Engineer: A phenylalanine in a loop is the only aromatic residue at this site, which lies on a bacterial Roadblock/LAMTOR2 domain-containing protein.

The target sequence is: MNTTTATISKSEKIKDVLNRFRSISPDIFGASVITMEGFMVASVTLSEIDEGLVGGLTAAMLGVGERIASEMMNSRMSQIYVKSDNGYIICNSINEETVLVSLVNSDAKLGLIFLEIRRILPDLASLI

The starting minibinder, 63 residues long, is: MTKRERTIATLERHAKELPSFAQGANGLVRKVKSLPDDDPELPIFIEAGIALIDAVNYREAQK

The two are predicted to dock like this:
């Protein structure tokens, strides 16, 4: 009998990192890893989301951001975020293929959030 | 064919050809199909679909 076949999936390992990231601050209420093509690799949020719609919309935005960075700065996009009345959606590149999406309360101190993001990105990169 | 119909057809075709694209593409298709023709949000989601198509095509050309 082979007893070595059970492993934690990559998606489950990523979810564990995202849960740790969310738990660092009460101002972080959701986190996702999405590919540049709009596939939601893993997500931890407080509510149900439409993964396909959110992934597709996010990828459309990221694609435009990438084109702007290329055209105006001859470089890769590293970060883009949307400030709304109800919070921030912050996207940070993990590698050429994936981004971390962080859902953050509107009253958060963004400098502290950016530091926590900087700390978690290497952990995500090692898993992907 | 309308812009709506062309965008849906292109998203669906690319979703079949590029599995990594399928989830996001199908999410946008579902949203666009859910809106009546005179919904003021419809153009917004059609343009998002076009932007996604352009982004994926650009990335595929880089391979």
């Amino acid at each position: 009998m082979n007893t070595t076949t059970a492993t934690i999936s990559k998606s489950e390992k990523i979810k564990d990192v995202l849960n740790r990231f969310r738990s660092i601050s009460p101002d972080i209420f959701g986190a996702s890893v999405i590919t540049m093509e709009g596939f939601m690799v893993a997500s931890v949020t407080l509510s149900e989301i439409d993964e396909g719609l959110v992934g597709g919309l996010t990828a459309a935005m990221l694609g435009v951001g990438e084109r702007i960075a290329s055209e105006m700065m001859n470089s890769r996009m590293s970060q883009i975020y949307v400030k709304s009345d109800n919070g921030y959606i912050i996207c940070n590149s993990i590698n050429e293929e994936t981004v971390l999406v962080s859902l953050v309360n509107s009253d958060a101190k963004l400098g502290l959030i950016f530091l926590e993001i900087r700390r978690i990105l290497p952990d995500l990169a090692s898993l992907i | 064919m309308t812009k709506r119909e062309r965008t849906i057809a292109t998203l669906e075709r690319h979703a079949k050809e590029l599995p990594s694209f399928a989830q996001g593409a199908n999410g946008l298709v579902r949203k666009v199909k859910s809106l009546p023709d005179d919904d003021p949000e419809l153009p917004i989601f059609i343009e998002a679909g076009i932007a996604l198509i352009d982004a994926v095509n650009y990335r595929e050309a880089q391979k």

Analyst: Every structure and every effect on binding here comes from a computational model's assessment of the interface, not from measurement.

Engineer: Take L to V at position 52, in the binder's third helix, where the leucine rests on target A59 and A60. How would that mutant fare against the starting design?

Analyst: Likely worse, so the start remains our working design. The prediction gives no reliable placement for the mutant. Valine is shorter and branches near the backbone, so it may fail to reach those small target side chains.

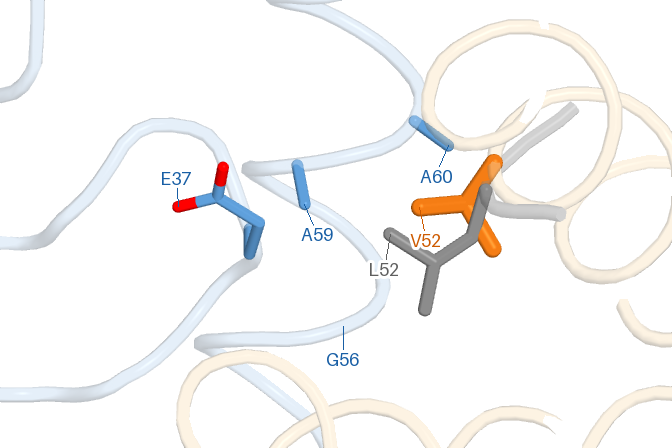
L to V at binder position 52 near target G56, A59 and A60, with the old side chain gray, the new one orange and target residues blue. Throughout, dashed lines are the polar contacts of just the one model drawn; the text counts only contacts that most of the models share.

Engineer: Binder A55, in the same helix, touches target G63. Does A to H at position 55 improve recognition?

Analyst: Yes, predicted recognition improves, and the swap joins the working design. The histidine hydrogen bonds to the backbone of target M36 and lies against target A59 and G63, probably tying the loop and helix of the site to one side chain. Elsewhere, binder S20 settles against target E37, while binder R59 loses both a backbone hydrogen bond to target E96 and an unfavorable approach to target R76.

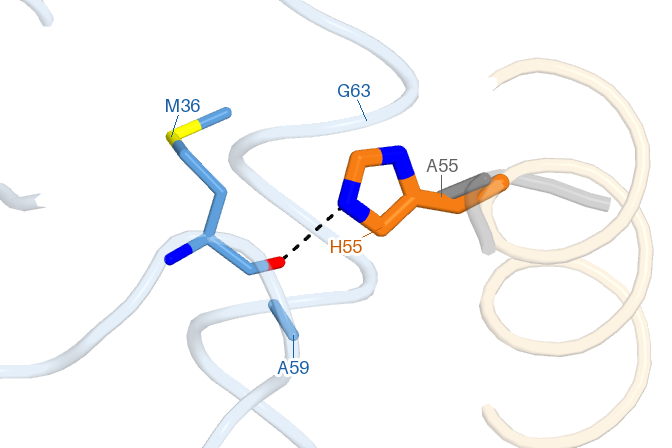
A to H at binder position 55, with target M36, A59 and G63.

Engineer: Then consider H to I at position 55, replacing the ring that bonds to target M36. Which binds more tightly, mutant or working design?

Analyst: The working design, by a wide predicted margin. The mutant has no dependable bound arrangement. Isoleucine's side chain cannot make that hydrogen bond, and its branched shape may sit badly over target G63.

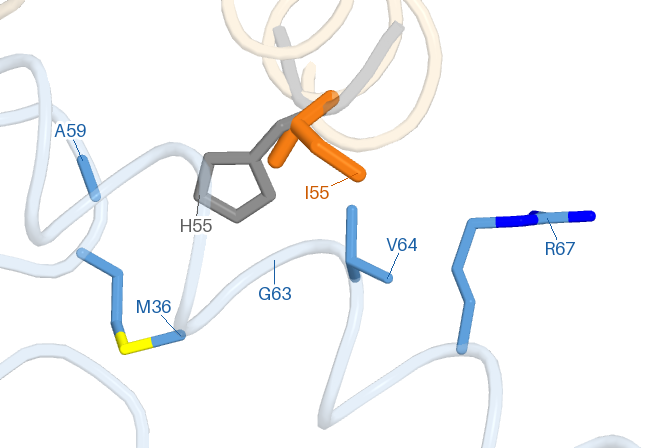
H to I at binder position 55, with target M36, A59, G63, V64 and R67.

Engineer: In the second helix, binder F21 lies against target E37. How would the binder fare with F to Y at position 21?

Analyst: Likely better, and the tyrosine is carried forward. It lies against target E37 just as the phenylalanine does, so the contacts don't explain the gain. A ring bearing a hydroxyl may simply suit a charged neighbor better.

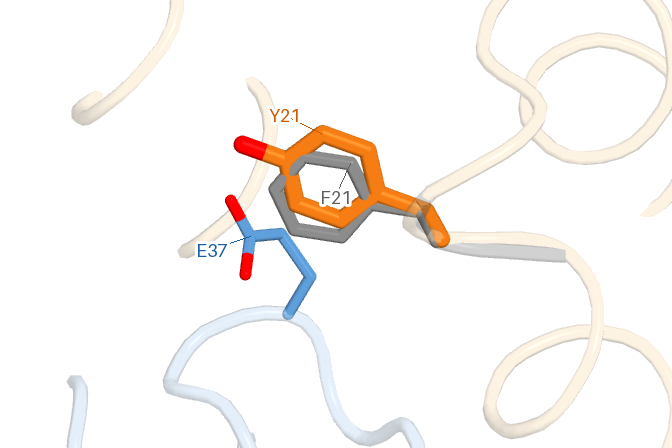
F to Y at binder position 21, beside target E37.

Engineer: Binder G24, also in the second helix, only grazes target G38, G52, G55 and G56. Does G to T at position 24 improve recognition?

Analyst: No, predicted recognition worsens sharply, and the model cannot place the binder with confidence. Glycines facing glycines let two backbones approach very closely, so a threonine side chain probably holds them apart.

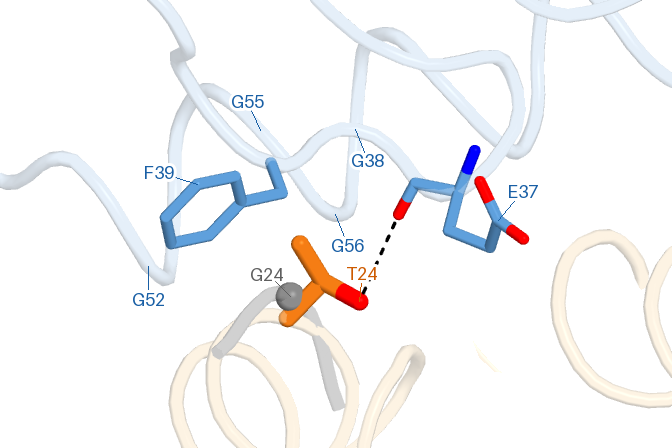
G to T at binder position 24, facing target G38, G52, G55 and G56.

Engineer: A turn along, binder L28 contacts target L53, G56 and L57. Compare L to H at position 28 with the working design: which binds more tightly?

Analyst: The working design is expected to. Histidine keeps target L53 and L57 but loses G56. Nearby packing shifts too: binder F45 leaves target L57, binder L52 trades target A59 for G56, and binder H55 trades target G63 for A60. A polar ring is probably a poor match for this leucine patch.

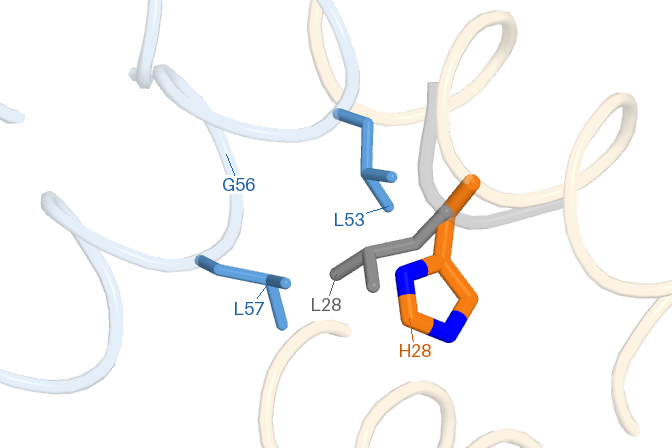
L to H at binder position 28, with target L53, G56 and L57.

Engineer: Binder K31, further along the second helix, leans on target L53. Were the binder to carry K to F at position 31, how would it fare?

Analyst: Likely far worse. Phenylalanine still touches target L53, but binder Q23 loses target G52, and binder L28 loses target G56 and L57. The rigid ring seems to disturb the seating of the helix, where a flexible lysine can lie along the leucine and bend away.

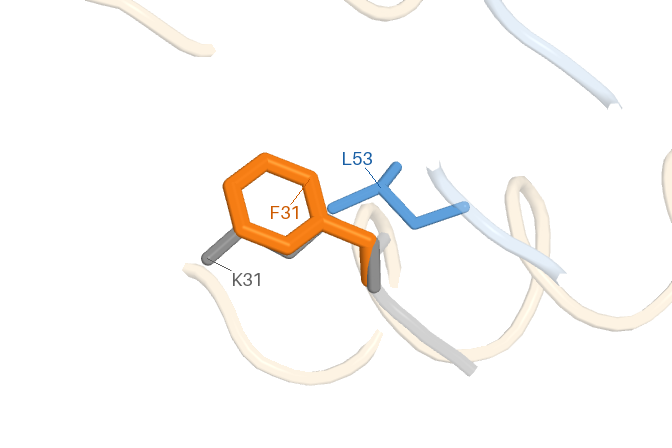
K to F at binder position 31, beside target L53.

Engineer: In the third helix, binder A48 makes only light contact with target L57 and A60. Does A to E at position 48 give better recognition?

Analyst: No, it is predicted to be much poorer, and no trustworthy complex emerges. The swap probably forces a larger, charged group against a nonpolar surface with nothing to compensate for the water it sheds.

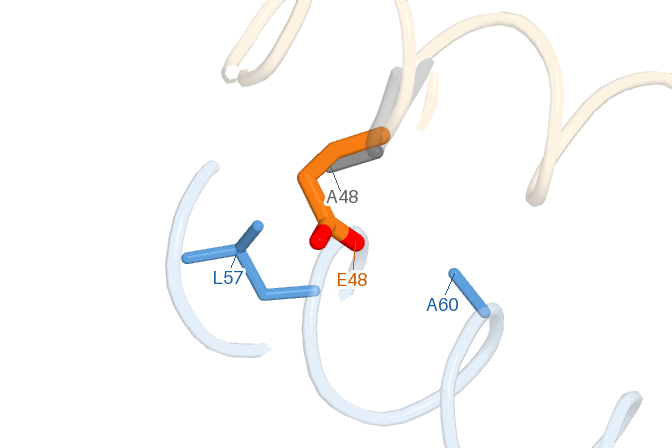
A to E at binder position 48, with target L57 and A60.

Engineer: Binder L52 rests on target A59 in the working design. With L to F at position 52, which of the two binds more tightly?

Analyst: The mutant, by a large predicted margin, so it becomes the working design, with Y21 and H55 retained. The phenylalanine covers target G56 as well as A59. Glycine and alanine leave a shallow stretch on the target helix, which a broad ring plausibly fills better than leucine or the shorter valine.

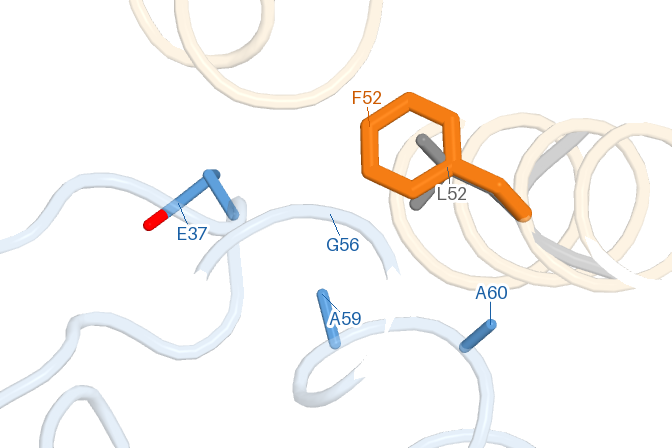
L to F at binder position 52, with target E37, G56, A59 and A60.

Engineer: Binder F45, in the third helix, sits against target L57. How would F to Y at position 45 fare?

Analyst: Likely on par with the working design, which keeps its phenylalanine. Tyrosine holds the same contact with target L57, and binder Y58 gains a hydrogen bond to target R67 without evident benefit. The ring presumably does the work, with or without a hydroxyl.

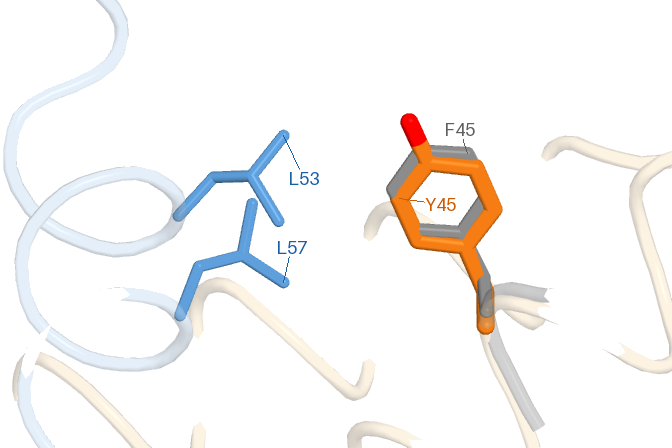
F to Y at binder position 45, with target L53 and L57.

Engineer: Binder D54, on that same helix, just brushes target R67. Does D to L at position 54 improve recognition?

Analyst: No, modelled recognition falls steeply. Leucine finds no lasting contact with the target, although binder Y58 again gains its hydrogen bond to target R67. The contacts don't account for so large a drop. The aspartate may offer a favorable charge near that arginine, or help support the binder's own fold.

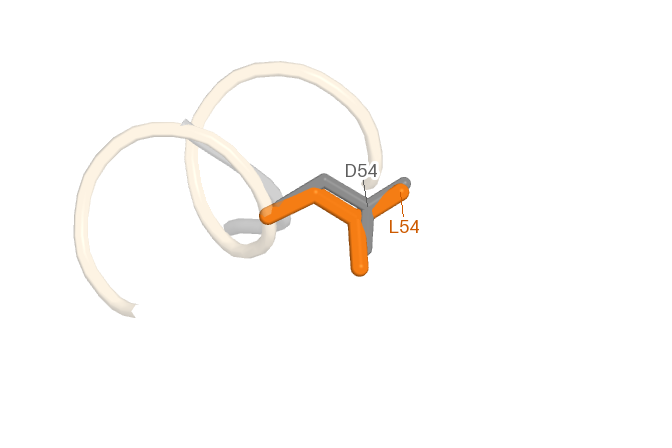
D to L at binder position 54, with no target residue near enough to be drawn.

Engineer: Back in the second helix, binder G27 skims target G52 and L53. Which binds more tightly, the mutant with G to A at position 27 or the working design?

Analyst: The working design, and the computed gap is large. Yet alanine packs against both target residues, and binder L28 picks up target L53, so lost contacts are not the explanation. My inference is that even a methyl group crowds this close approach between helices.

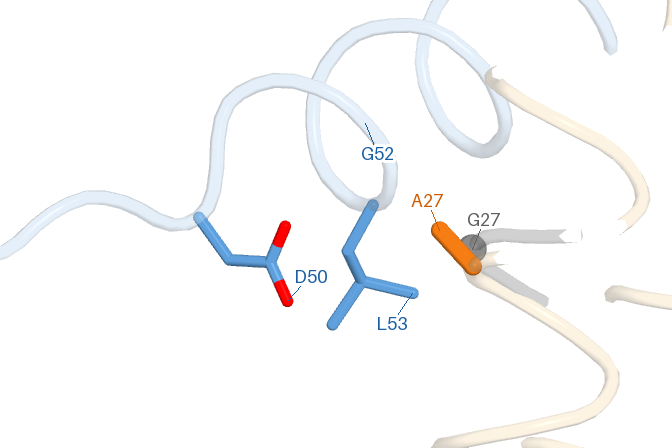
G to A at binder position 27, with target D50, G52 and L53.

Engineer: Binder H55 bonds to the backbone of target M36 and touches target A59 and G63. How would H to A at position 55, restoring the starting residue, fare now?

Analyst: Likely worse, so histidine stays. Alanine scarcely reaches target A59 and G63, and the hydrogen bond is gone. This suggests that the histidine's reach and bonding still matter with binder Y21 and F52 in place.

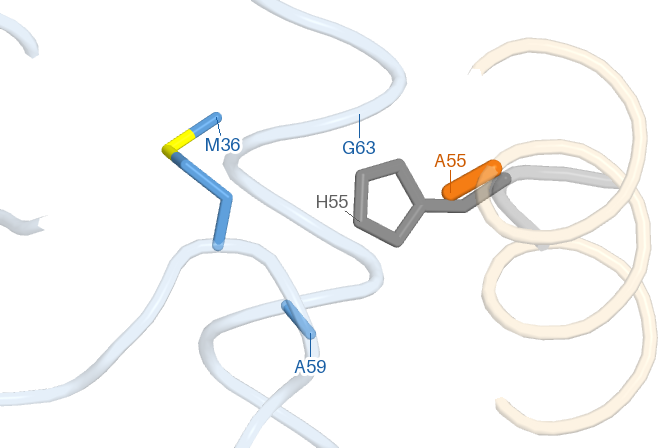
H to A at binder position 55, with target M36, A59 and G63.

Engineer: Does A to Y at position 48 improve recognition, given that the binder's alanine only just meets target L57 and A60?

Analyst: No, predicted recognition is far worse. Tyrosine does pack against target L57, so the contacts alone give no clear cause. Since glutamate also fares badly here, the simplest reading is that the position has little room for a large side chain, charged or aromatic.

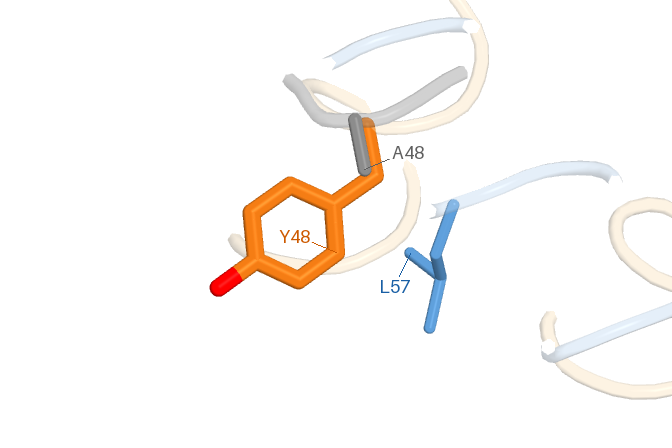
A to Y at binder position 48, beside target L57.

Engineer: Consider G to M at position 27, where the binder's glycine lightly touches target G52 and L53. Is the mutant or the working design the tighter binder?

Analyst: The working design is predicted to be much tighter. The mutant settles into no convincing position on the target. Methionine is flexible, but that is unlikely to help in a space that already seems too small for alanine.

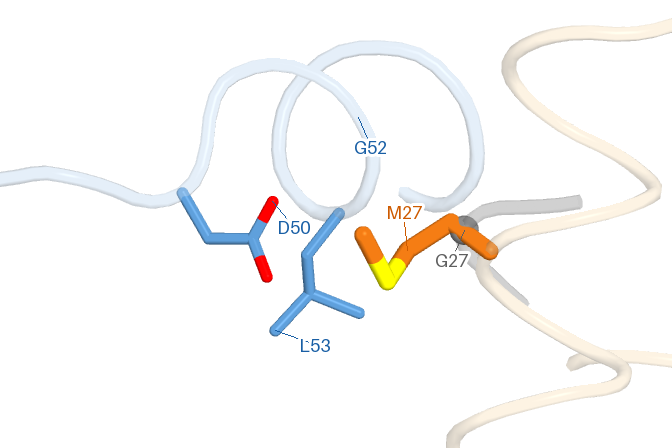
G to M at binder position 27, with target D50, G52 and L53.

Engineer: Binder Q23, in the second helix, contacts target F39, E51 and G52 and hydrogen bonds to the backbone of target M40. How would Q to D at position 23 fare?

Analyst: Likely about the same, and glutamine is kept. Aspartate retains only the contact with target F39, while binder L28 gains target L53. Either the glutamine's hydrogen bond and extra packing contribute little, or the added leucine contact offsets their loss.

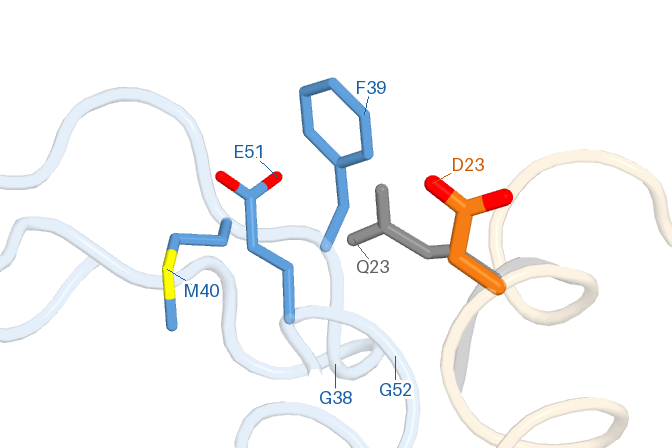
Q to D at binder position 23, with target F39, M40, E51 and G52.

Engineer: Binder F52 covers target G56 and A59. Does F to E at position 52 improve recognition?

Analyst: No, recognition is expected to worsen greatly, and the bound arrangement becomes uncertain. Glutamate would replace a broad nonpolar face with a charge that neither glycine nor alanine can balance.

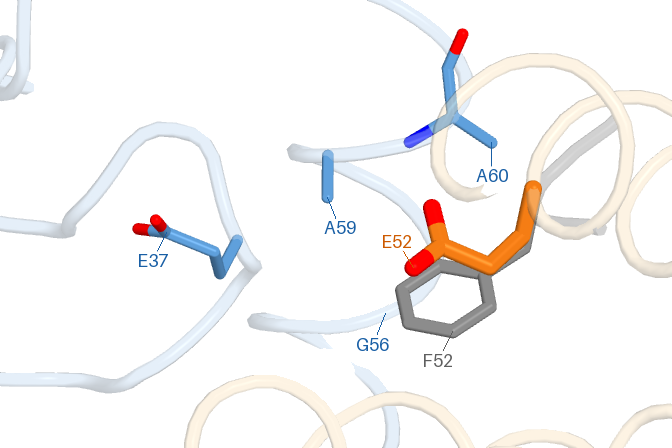
F to E at binder position 52, with target E37, G56, A59 and A60.

Engineer: Binder L28 now lies on target G56 and L57. Compare L to I at position 28 with the working design: which binds more tightly?

Analyst: Neither; they look equivalent in the prediction, and leucine stays. Isoleucine keeps target G56 and gives up L57. Set beside the histidine result, this suggests that nonpolar character matters more here than exact shape.

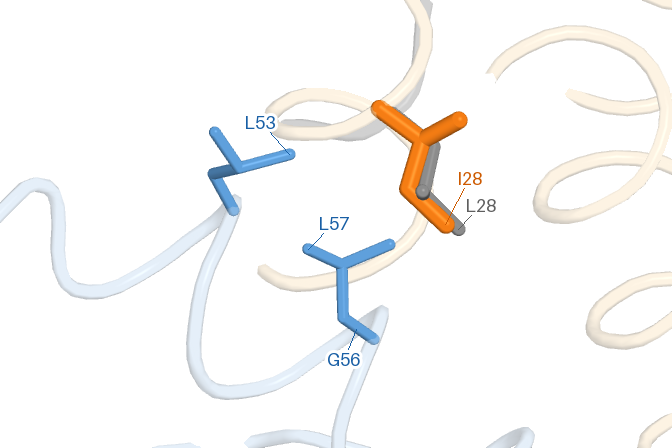
L to I at binder position 28, with target L53, G56 and L57.

Engineer: Binder G24 sits in faint contact with target G38, G52, G55 and G56. Were the binder to carry G to Y at position 24, how would it fare?

Analyst: Likely far worse, with no credible docking of the mutant. As with threonine, the probable trouble is a side chain occupying space that the two backbones need in order to meet.

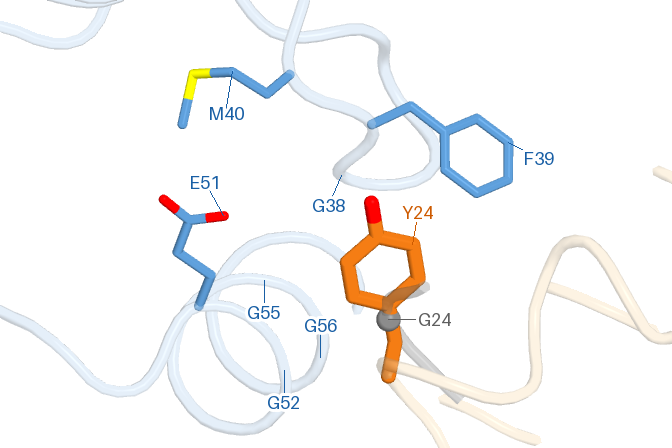
G to Y at binder position 24, facing target G38, G52, G55 and G56.

Engineer: Which design ranks best overall?

Analyst: The one combining F to Y at position 21, L to F at position 52 and A to H at position 55. It is predicted to bind far better than the start, and its interface is modelled with confidence.

Its sequence is: MTKRERTIATLERHAKELPSYAQGANGLVRKVKSLPDDDPELPIFIEAGIAFIDHVNYREAQK

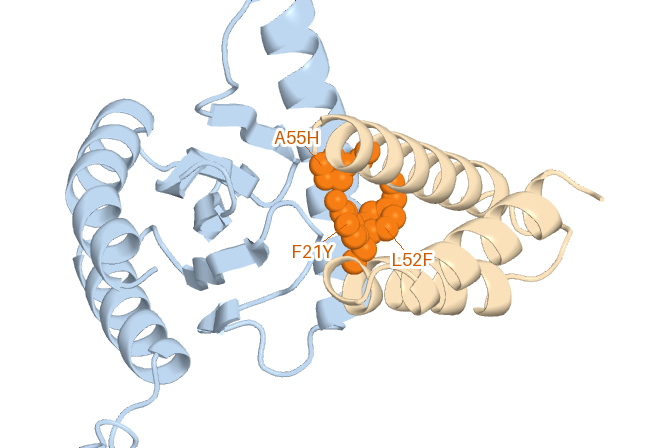
The whole final complex, with the target pale blue, the binder pale orange and the side chains that differ from the start as orange spheres.

Engineer: So what does this target want from a binder?

Analyst: The predictions favor two helices fitted closely to a surface rich in glycine and alanine. On the binder's third helix, they favor phenylalanine at 52 over target G56 and A59, and histidine at 55 reaching the backbone of target M36. That helix also does best with a small alanine at 48 and with aspartate over leucine at 54, while either phenylalanine or tyrosine serves at 45.

On the binder's second helix, they favor glycine at 24 and 27, tyrosine at 21, leucine or isoleucine at 28, and lysine over phenylalanine at 31. Position 23 accepts glutamine or aspartate. Modelled salt bridges join binder R30 to target D50 and binder R59 to target E37 and E97, though no swap tests their worth.

The changes to avoid, on these predictions, are added side chains at binder positions 24 and 27, bulk at 48, a polar ring at 28, a shorter or charged residue at 52, and trading the histidine at 55 for an aliphatic side chain.